# Exploring a nanobody interface on a YraN family protein

The surface this nanobody covers consists of a stretch of helix and two strands joined by a short loop. It belongs to a YraN family protein from Methanomicrobiales archaeon HGW-Methanomicrobiales-4.

Target sequence: MTAGPEYLNRRAAGYIARDLLIKQGFEVVRVAERHSTTRTGFHLIAWNDQSGVIFIRVRGSRIRRTSCSLQEELSLLCAHVLTRRYPGELQYWVRDGDTWTRYRIYAGGAVRIPEAGSDIR

Starting nanobody: EVQLVESGGGLVQTGDSLRLSCAASGSDLVFFNMAWFRQAPGKQRELVARVKFDGSTEYADFAKVRFTISRDTAKQTVYLQMSSLRPEDTAVYYCAVRLSPPSYWGQGTQVTVSS

This is the structural model for those sequences.
């Protein structure tokens, strides 16, 4: 249980994800909220010396409601990859309390990224 | 890595039915497109049927009436129910996971339909 009332805030999750990426040596650019919801489909652009560009959509989660909302959002992200030619991979990061679940998004589906230890805590 | 294992092939008579299965294991696949392809001797591999992650299906013309693709998401398994089999259906049948790209392929299962 996180401190105070558990409230998943996408903006706060985006800043936390940025800080985690910076700590890991990535350069990170944040996309303004209004642009990420209507135009781009992602909130962060990150890169480093060893990897290409990663596009990251960040979400706080209320997963306990239904599995359909996660599947619905992943389907929309797959459609973005299909119709937009990102010059890098798209990832979807879902924050739940102090933990993250990360997905790699393809045009034909989504794959959960295995946990890499304490990278995101 | 994703591993795909097909099963259910064999030798049958014209008019018989056969059910192919494809089990996916490895990796944390959340949802994905799957398809059956077949390759007869001396011919190119061709699509038989696909099921997309939204549940929609698509069939080659030769399969529309006689074959049914289905998925058991809990078991990460896709099936191809083949009815009214003909000698022309003789081929190696391959299962594929289509992330588009990449694609993962099984080893294939032989179906032989005798007169």
């Amino acid at each position: 249980m996180t401190a105070g009332p558990e409230y998943l805030n996408r903006r706060a999750a985006g800043y936390i994800a940025r800080d985690l990426l910076i700590k890991q040596g990535f350069e990170v650019v944040r996309v303004a909220e209004r642009h990420s919801t209507t135009r781009t489909g992602f909130h962060l652009i990150a890169w480093n010396d060893q990897s290409g560009v990663i596009f990251i959509r960040v979400r706080g989660s209320r997963i306990r409601r239904t599995s359909c909302s996660l599947q619905e959002e992943l389907s929309l992200l797959c459609a973005h990859v299909l119709t937009r030619r990102y010059p890098g991979e798209l990832q979807y990061w879902v924050r739940d309390g102090d933990t993250w679940t990360r997905y790699r998004i393809y045009a034909g589906g989504a794959v959960r990224i295995p946990e890499a230890g304490s990278d995101i805590r | 890595e994703v591993q795909l294992v097909e099963s259910g092939g064999g030798l049958v008579q014209t008019g018989d039915s056969l059910r192919l299965s494809c089990a996916a294991s490895g990796s944390d696949l959340v949802f994905f497109n799957m398809a059956w392809f077949r390759q007869a001797p001396g011919k190119q591999r061709e699509l038989v049927a696909r099921v997309k992650f939204d549940g929609s299906t698509e069939y080659a013309d030769f399969a529309k009436v006689r074959f049914t693709i289905s998925r058991d998401t809990a078991k990460q398994t896709v099936y191809l129910q083949m009815s009214s089999l003909r000698p022309e259906d003789t081929a190696v049948y391959y299962c594929a996971v289509r992330l588009s790209p990449p694609s993962y392929w099984g080893q294939g299962t032989q179906v032989t339909v005798s007169s």

All structures and binding effects here are computed estimates that only experiments could confirm. Residues are numbered sequentially along each chain, without an antibody scheme. Mutations are always in the binder, and each design is compared with its parent, the best design so far.

## Design 1

Can L99→H with P101→M be regarded as beneficial for engaging the target?

Prediction: No, it is highly detrimental. In the parent's CDR3, L99 lies against target Y106 and G109 and forms a backbone hydrogen bond with G108, while P101 grazes Y106. The variant has no reliable pose. Polar histidine may suit this patch poorly, or losing proline may loosen the loop.

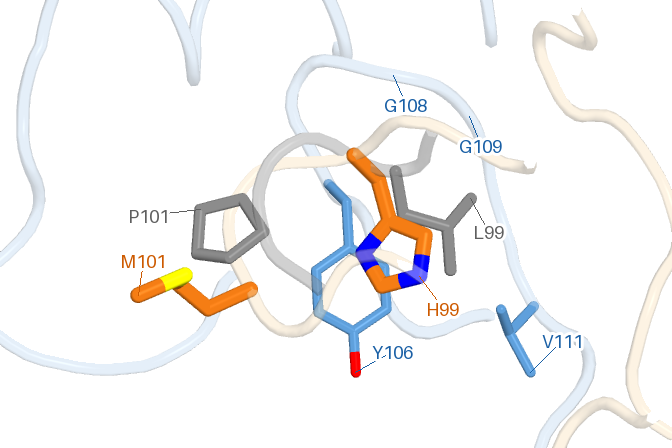
L99→H and P101→M near target Y106, G108 and G109, with old side chains gray, new ones orange and target residues blue. Dashes in these pictures mark polar contacts in a single prediction; a bond that most other predictions lack is treated as absent in the text.

## Design 2

True or false: L99→I with P102→S would boost affinity.

Prediction: False; modelled affinity drops sharply. Both original residues rest against target Y106, and without them the binder cannot be placed with confidence. Isoleucine stays hydrophobic but branches closer to the backbone, so shape may matter, although the polar serine could equally be responsible.

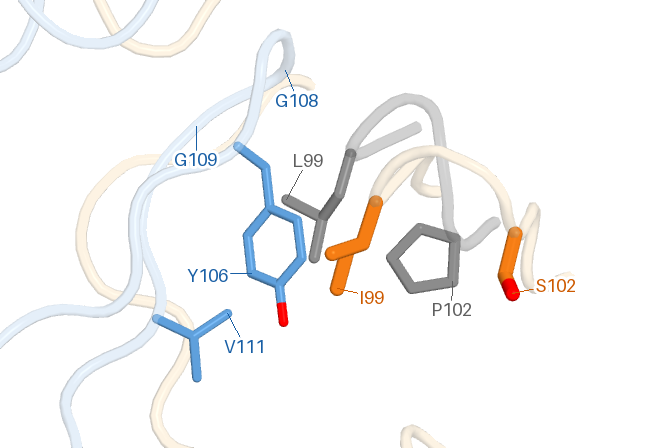
L99→I and P102→S beside target Y106, G108 and G109.

## Design 3

Following N33→D, how does the binder compare with its parent?

Prediction: It is expected to bind comparably, and the parent stays. In CDR1, aspartate keeps asparagine's packing and backbone hydrogen bond with target G108. That bond needs no side-chain amide, which may explain the tolerance.

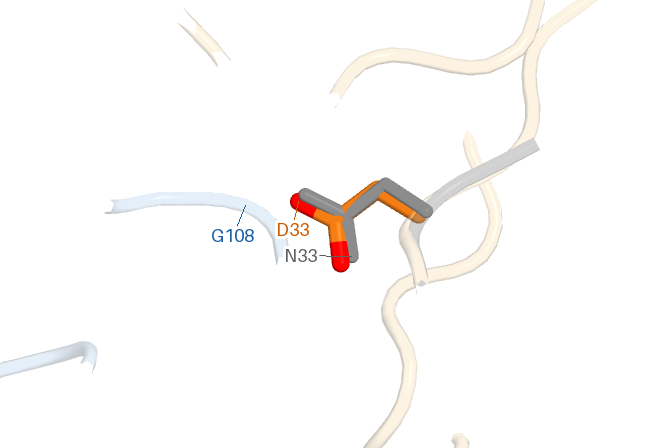
N33→D next to target G108.

## Design 4

True or false: D28→E with F53→Y makes the binder weaker.

Prediction: False, it is predicted to bind more strongly and becomes the parent. In CDR1, the longer E28 keeps the packing and backbone hydrogen bond with target R112 and also reaches V111. In CDR2, Y53 still covers target S75, C78 and G108 but loses G109. Glutamate's reach is a plausible benefit, though neither mutation is tested alone.

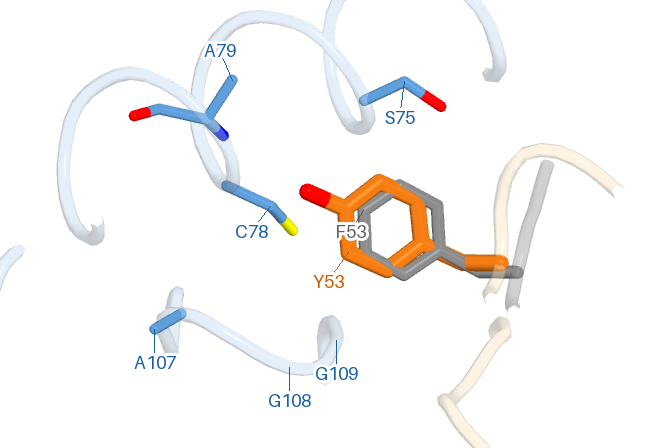
F53→Y among target S75, C78, G108 and G109.

## Design 5

Briefly: F32→G with Y53→K, and binding?

Prediction: The pair greatly impairs modelled binding, leaving no dependable pose. Lysine puts a flexible, charged chain where a ring spans the target's helix and loop. F32 only brushes target G108 and G109, but glycine might leave CDR1 too mobile.

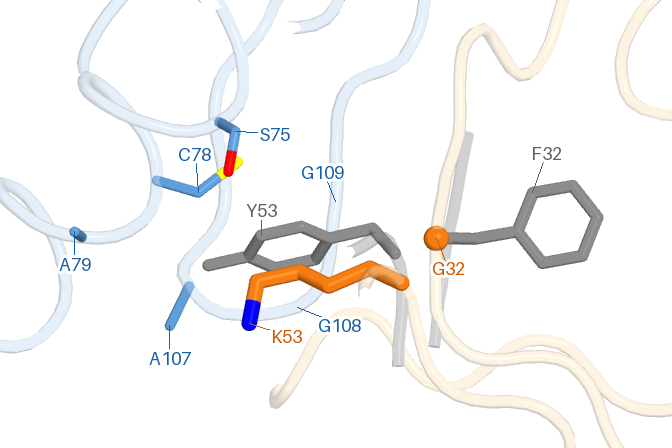
Y53→K and F32→G near target S75, C78, G108 and G109.

## Design 6

Classify L29→K with N33→S as affinity-enhancing, affinity-reducing or neutral.

Prediction: Strongly affinity-reducing in the model, with no convincing pose. The parent's N33 bonds to target G108 through its backbone, as serine could in principle. L29 has little contact with target A110 and V111, but may support CDR1 in a way charged lysine cannot.

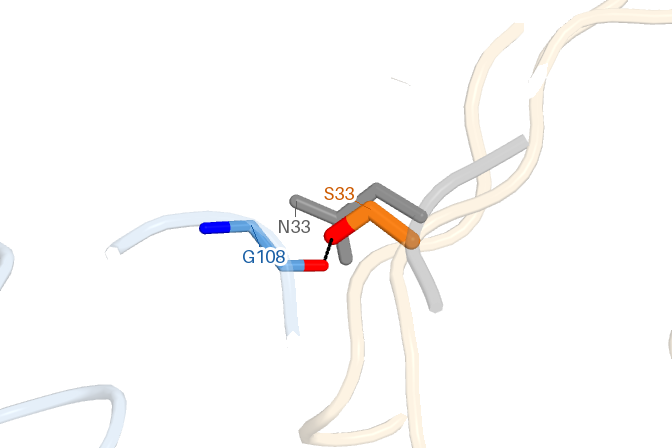
N33→S beside target G108.

## Design 7

Can L29→V with P101→D be considered beneficial?

Prediction: No, it is very detrimental. The binder's position becomes uncertain, although L29 only skims target A110 and V111, and P101 only skims Y106. Such light contacts do not explain the result; altered loop shapes might.

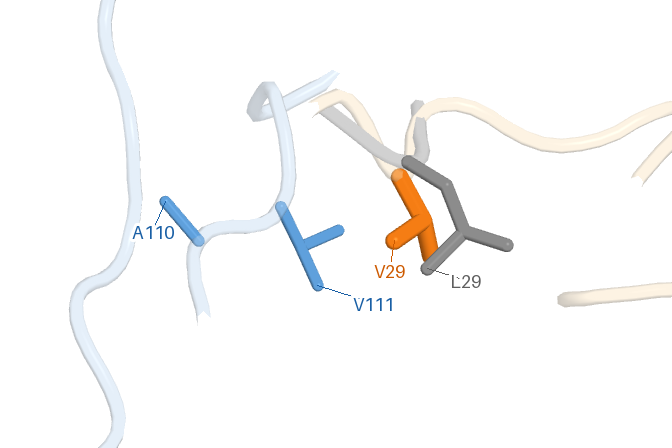
L29→V near target A110 and V111.

## Design 8

True or false: Y53→T with L99→V would raise affinity.

Prediction: False; computed affinity falls steeply, and no trustworthy pose emerges. Both replacements are smaller and branch near the backbone. They may fall short of the target surfaces their predecessors cover: S75, C78 and G108 for Y53, and Y106 and G109 for L99.

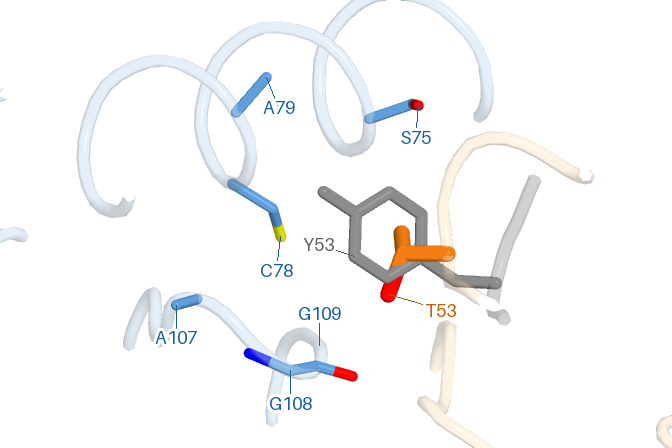
Y53→T facing target S75, C78 and G108.

## Design 9

After F32→Y and S100→P, how does the binder compare with its parent?

Prediction: It is expected to bind far worse. Like the residues they replace, both touch the region of the target's loop only lightly. Elsewhere, binder E28 gains a salt bridge with target R112 and P101 settles against Y106, but V30 leaves V111 and L99 loses its backbone hydrogen bond with G108. Proline may distort the neighboring backbone, though tyrosine's role cannot be separated.

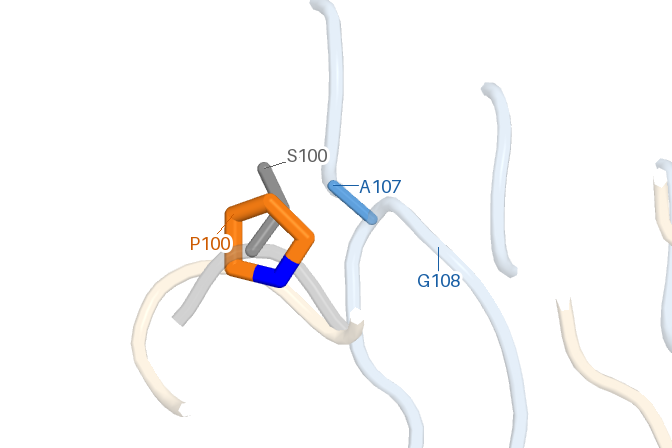
S100→P beside target A107 and G108.

## Design 10

True or false: V30→W with Y53→I weakens binding.

Prediction: True, predicted binding is much weaker, and the pose is unresolved. In the parent's CDR1, V30 nestles among target Y103, A110, V111 and R112, with a backbone hydrogen bond to A110. Tryptophan may crowd that site, while isoleucine removes the flat ring at binder position 53.

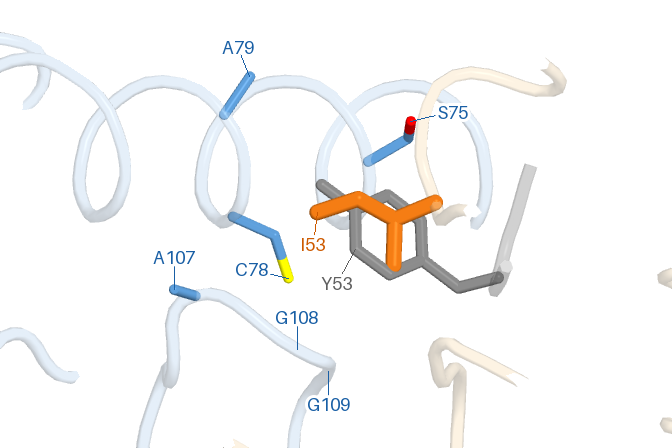
Y53→I near target S75, C78 and G108.

## Design 11

In brief: F31→L and binding?

Prediction: It improves modelled binding, giving a new parent. In CDR1, leucine retains contact with target L74 and S75 and the backbone hydrogen bond with A110, while trading packing on C78 and A110 for G109. Binder V30 shifts from target A110 and V111 toward L74, and E28 gains a salt bridge with R112. The smaller hydrophobic side chain seems to let CDR1 seat better.

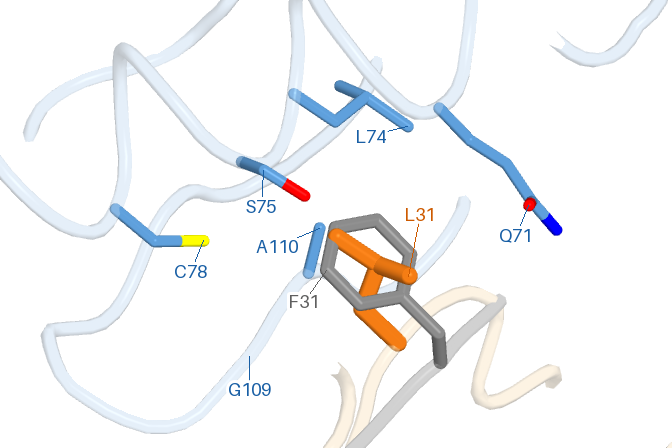
F31→L among target L74, S75, C78, G109 and A110.

## Design 12

Is N33→S with K52→R affinity-enhancing, affinity-reducing or neutral?

Prediction: Neutral in the model, so neither mutation is kept. S33 loses the backbone hydrogen bond and hardly meets target G108, while CDR2 position 52 makes no lasting contact as either residue. This tolerance points toward L29→K as the problem in design 6, although the parents differ.

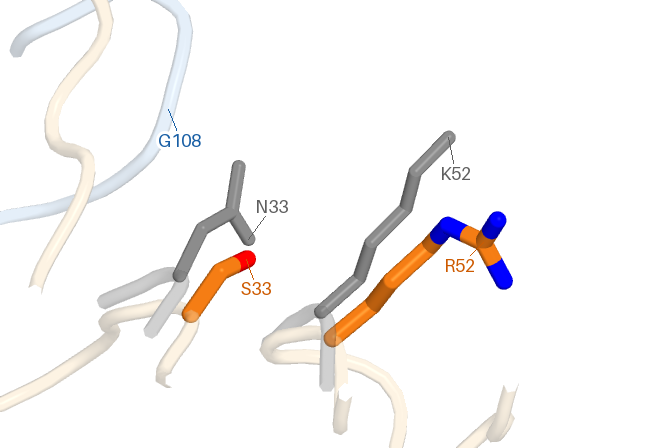
N33→S and K52→R, shown with target G108.

## Design 13

Does K52→R with Y53→F benefit engagement of the target?

Prediction: No, it is inconsequential, and the parent stays. R52 makes no stable contact. F53 adds target G109 to the ring's partners and binder V30 regains V111, but E28 loses its packing and salt bridge with R112. These shifts may offset each other.

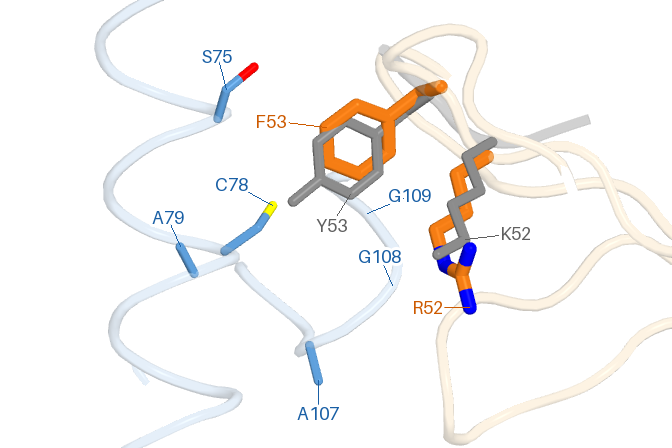
Y53→F and K52→R, shown with target S75, C78, G108 and G109.

## Design 14

True or false: S27→I with R98→Y would increase affinity.

Prediction: False; predicted affinity goes far down, with no credible pose. In the parent, CDR1's S27 grazes target V111 and CDR3's R98 grazes G108. These slight contacts leave the loss unexplained, though less polar replacements could disturb either loop.

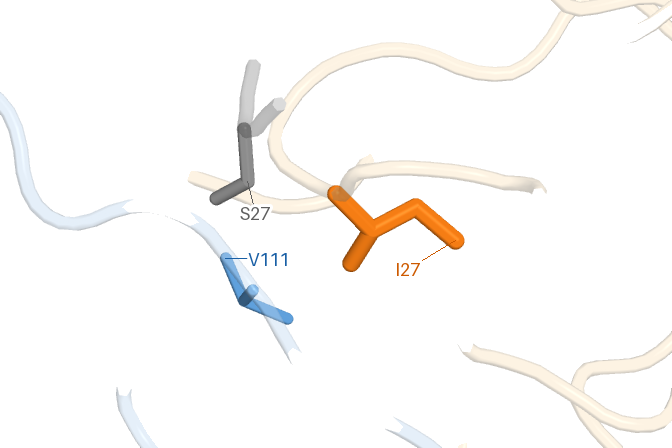
S27→I near target V111, with the variant laid onto the parent's pose.

## Design 15

With M34→A and Y53→F, how does the binder compare with its parent?

Prediction: It is expected to bind better, and both mutations carry forward. F53 again adds target G109 to S75, C78 and G108. Position 34, in CDR1, has no persistent target contact before or after. Since Y53→F brings no gain alongside K52→R, alanine may help indirectly by adjusting the loop's support, but it is never tested alone.

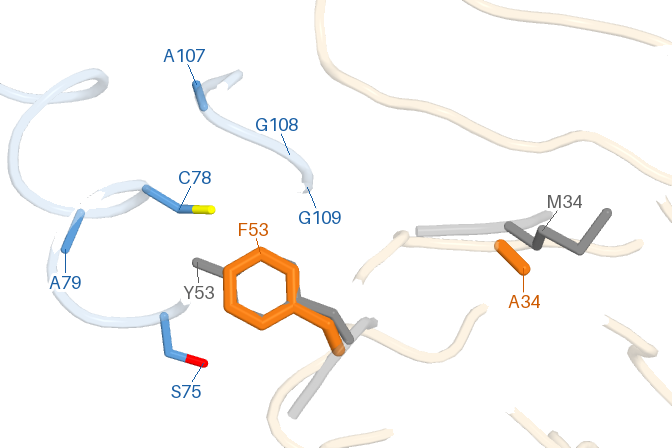
Y53→F and M34→A, shown with target S75, C78, G108 and G109.

## Design 16

True or false: L31→F makes the binder weaker.

Prediction: True, modelled binding is weaker, and leucine stays. Phenylalanine keeps leucine's contacts and adds target Q71, while binder V30 picks up R112. However, binder F53 loses target G109, so the larger ring may nudge its neighbor aside. As in design 11, the predictions prefer leucine.

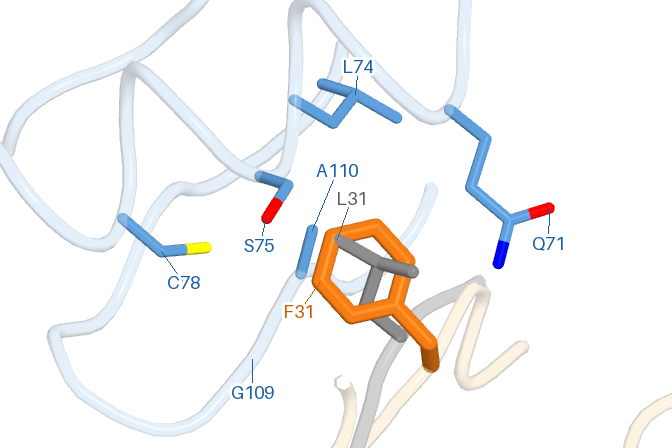
L31→F among target Q71, L74, S75 and G109.

## The overall best design

Design 15 is the best, carrying D28→E, F31→L and M34→A, with position 53 back to phenylalanine. It is predicted to bind far better than the starting nanobody, through a confidently modelled interface.

Final sequence: EVQLVESGGGLVQTGDSLRLSCAASGSELVLFNAAWFRQAPGKQRELVARVKFDGSTEYADFAKVRFTISRDTAKQTVYLQMSSLRPEDTAVYYCAVRLSPPSYWGQGTQVTVSS

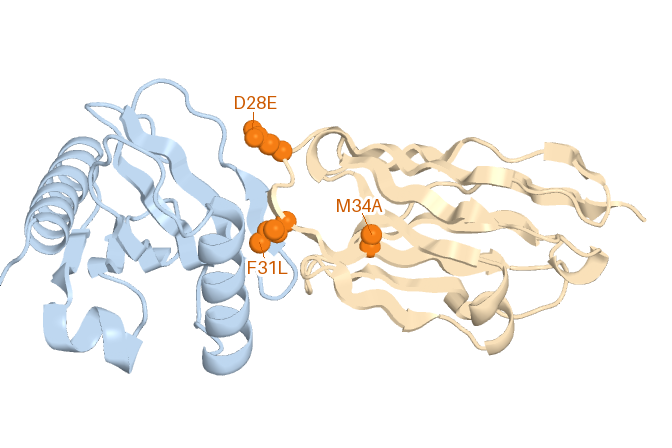
The final complex, with the target pale blue, the binder pale orange and side chains that differ from the start as orange spheres.

## What this target wants

The predictions favor a binder that follows the target's backbone, with hydrogen bonds from binder E28 to R112, V30 to A110, and N33 and L99 to G108. Glutamate at 28 also supplies a salt bridge to R112. Position 33 is more forgiving, accepting aspartate and, alongside K52→R, serine.

Around these bonds, the models favor closely fitted, mostly hydrophobic side chains: compact valine at 30 against target L74 and Y103, leucine rather than phenylalanine at 31 against L74 and S75, an aromatic ring at 53 spanning helix and loop, and L99 and P102 against Y106. Alanine at 34 accompanies a predicted gain without a steady contact of its own.

The predictions discourage replacing L99 or L29, removing the ring at 53, adding bulk at 30, or putting proline at 100. These warnings all come from paired mutations, so individual blame is uncertain, but they suggest that even residues at the fringe of the interface may be needed to hold the loops in shape.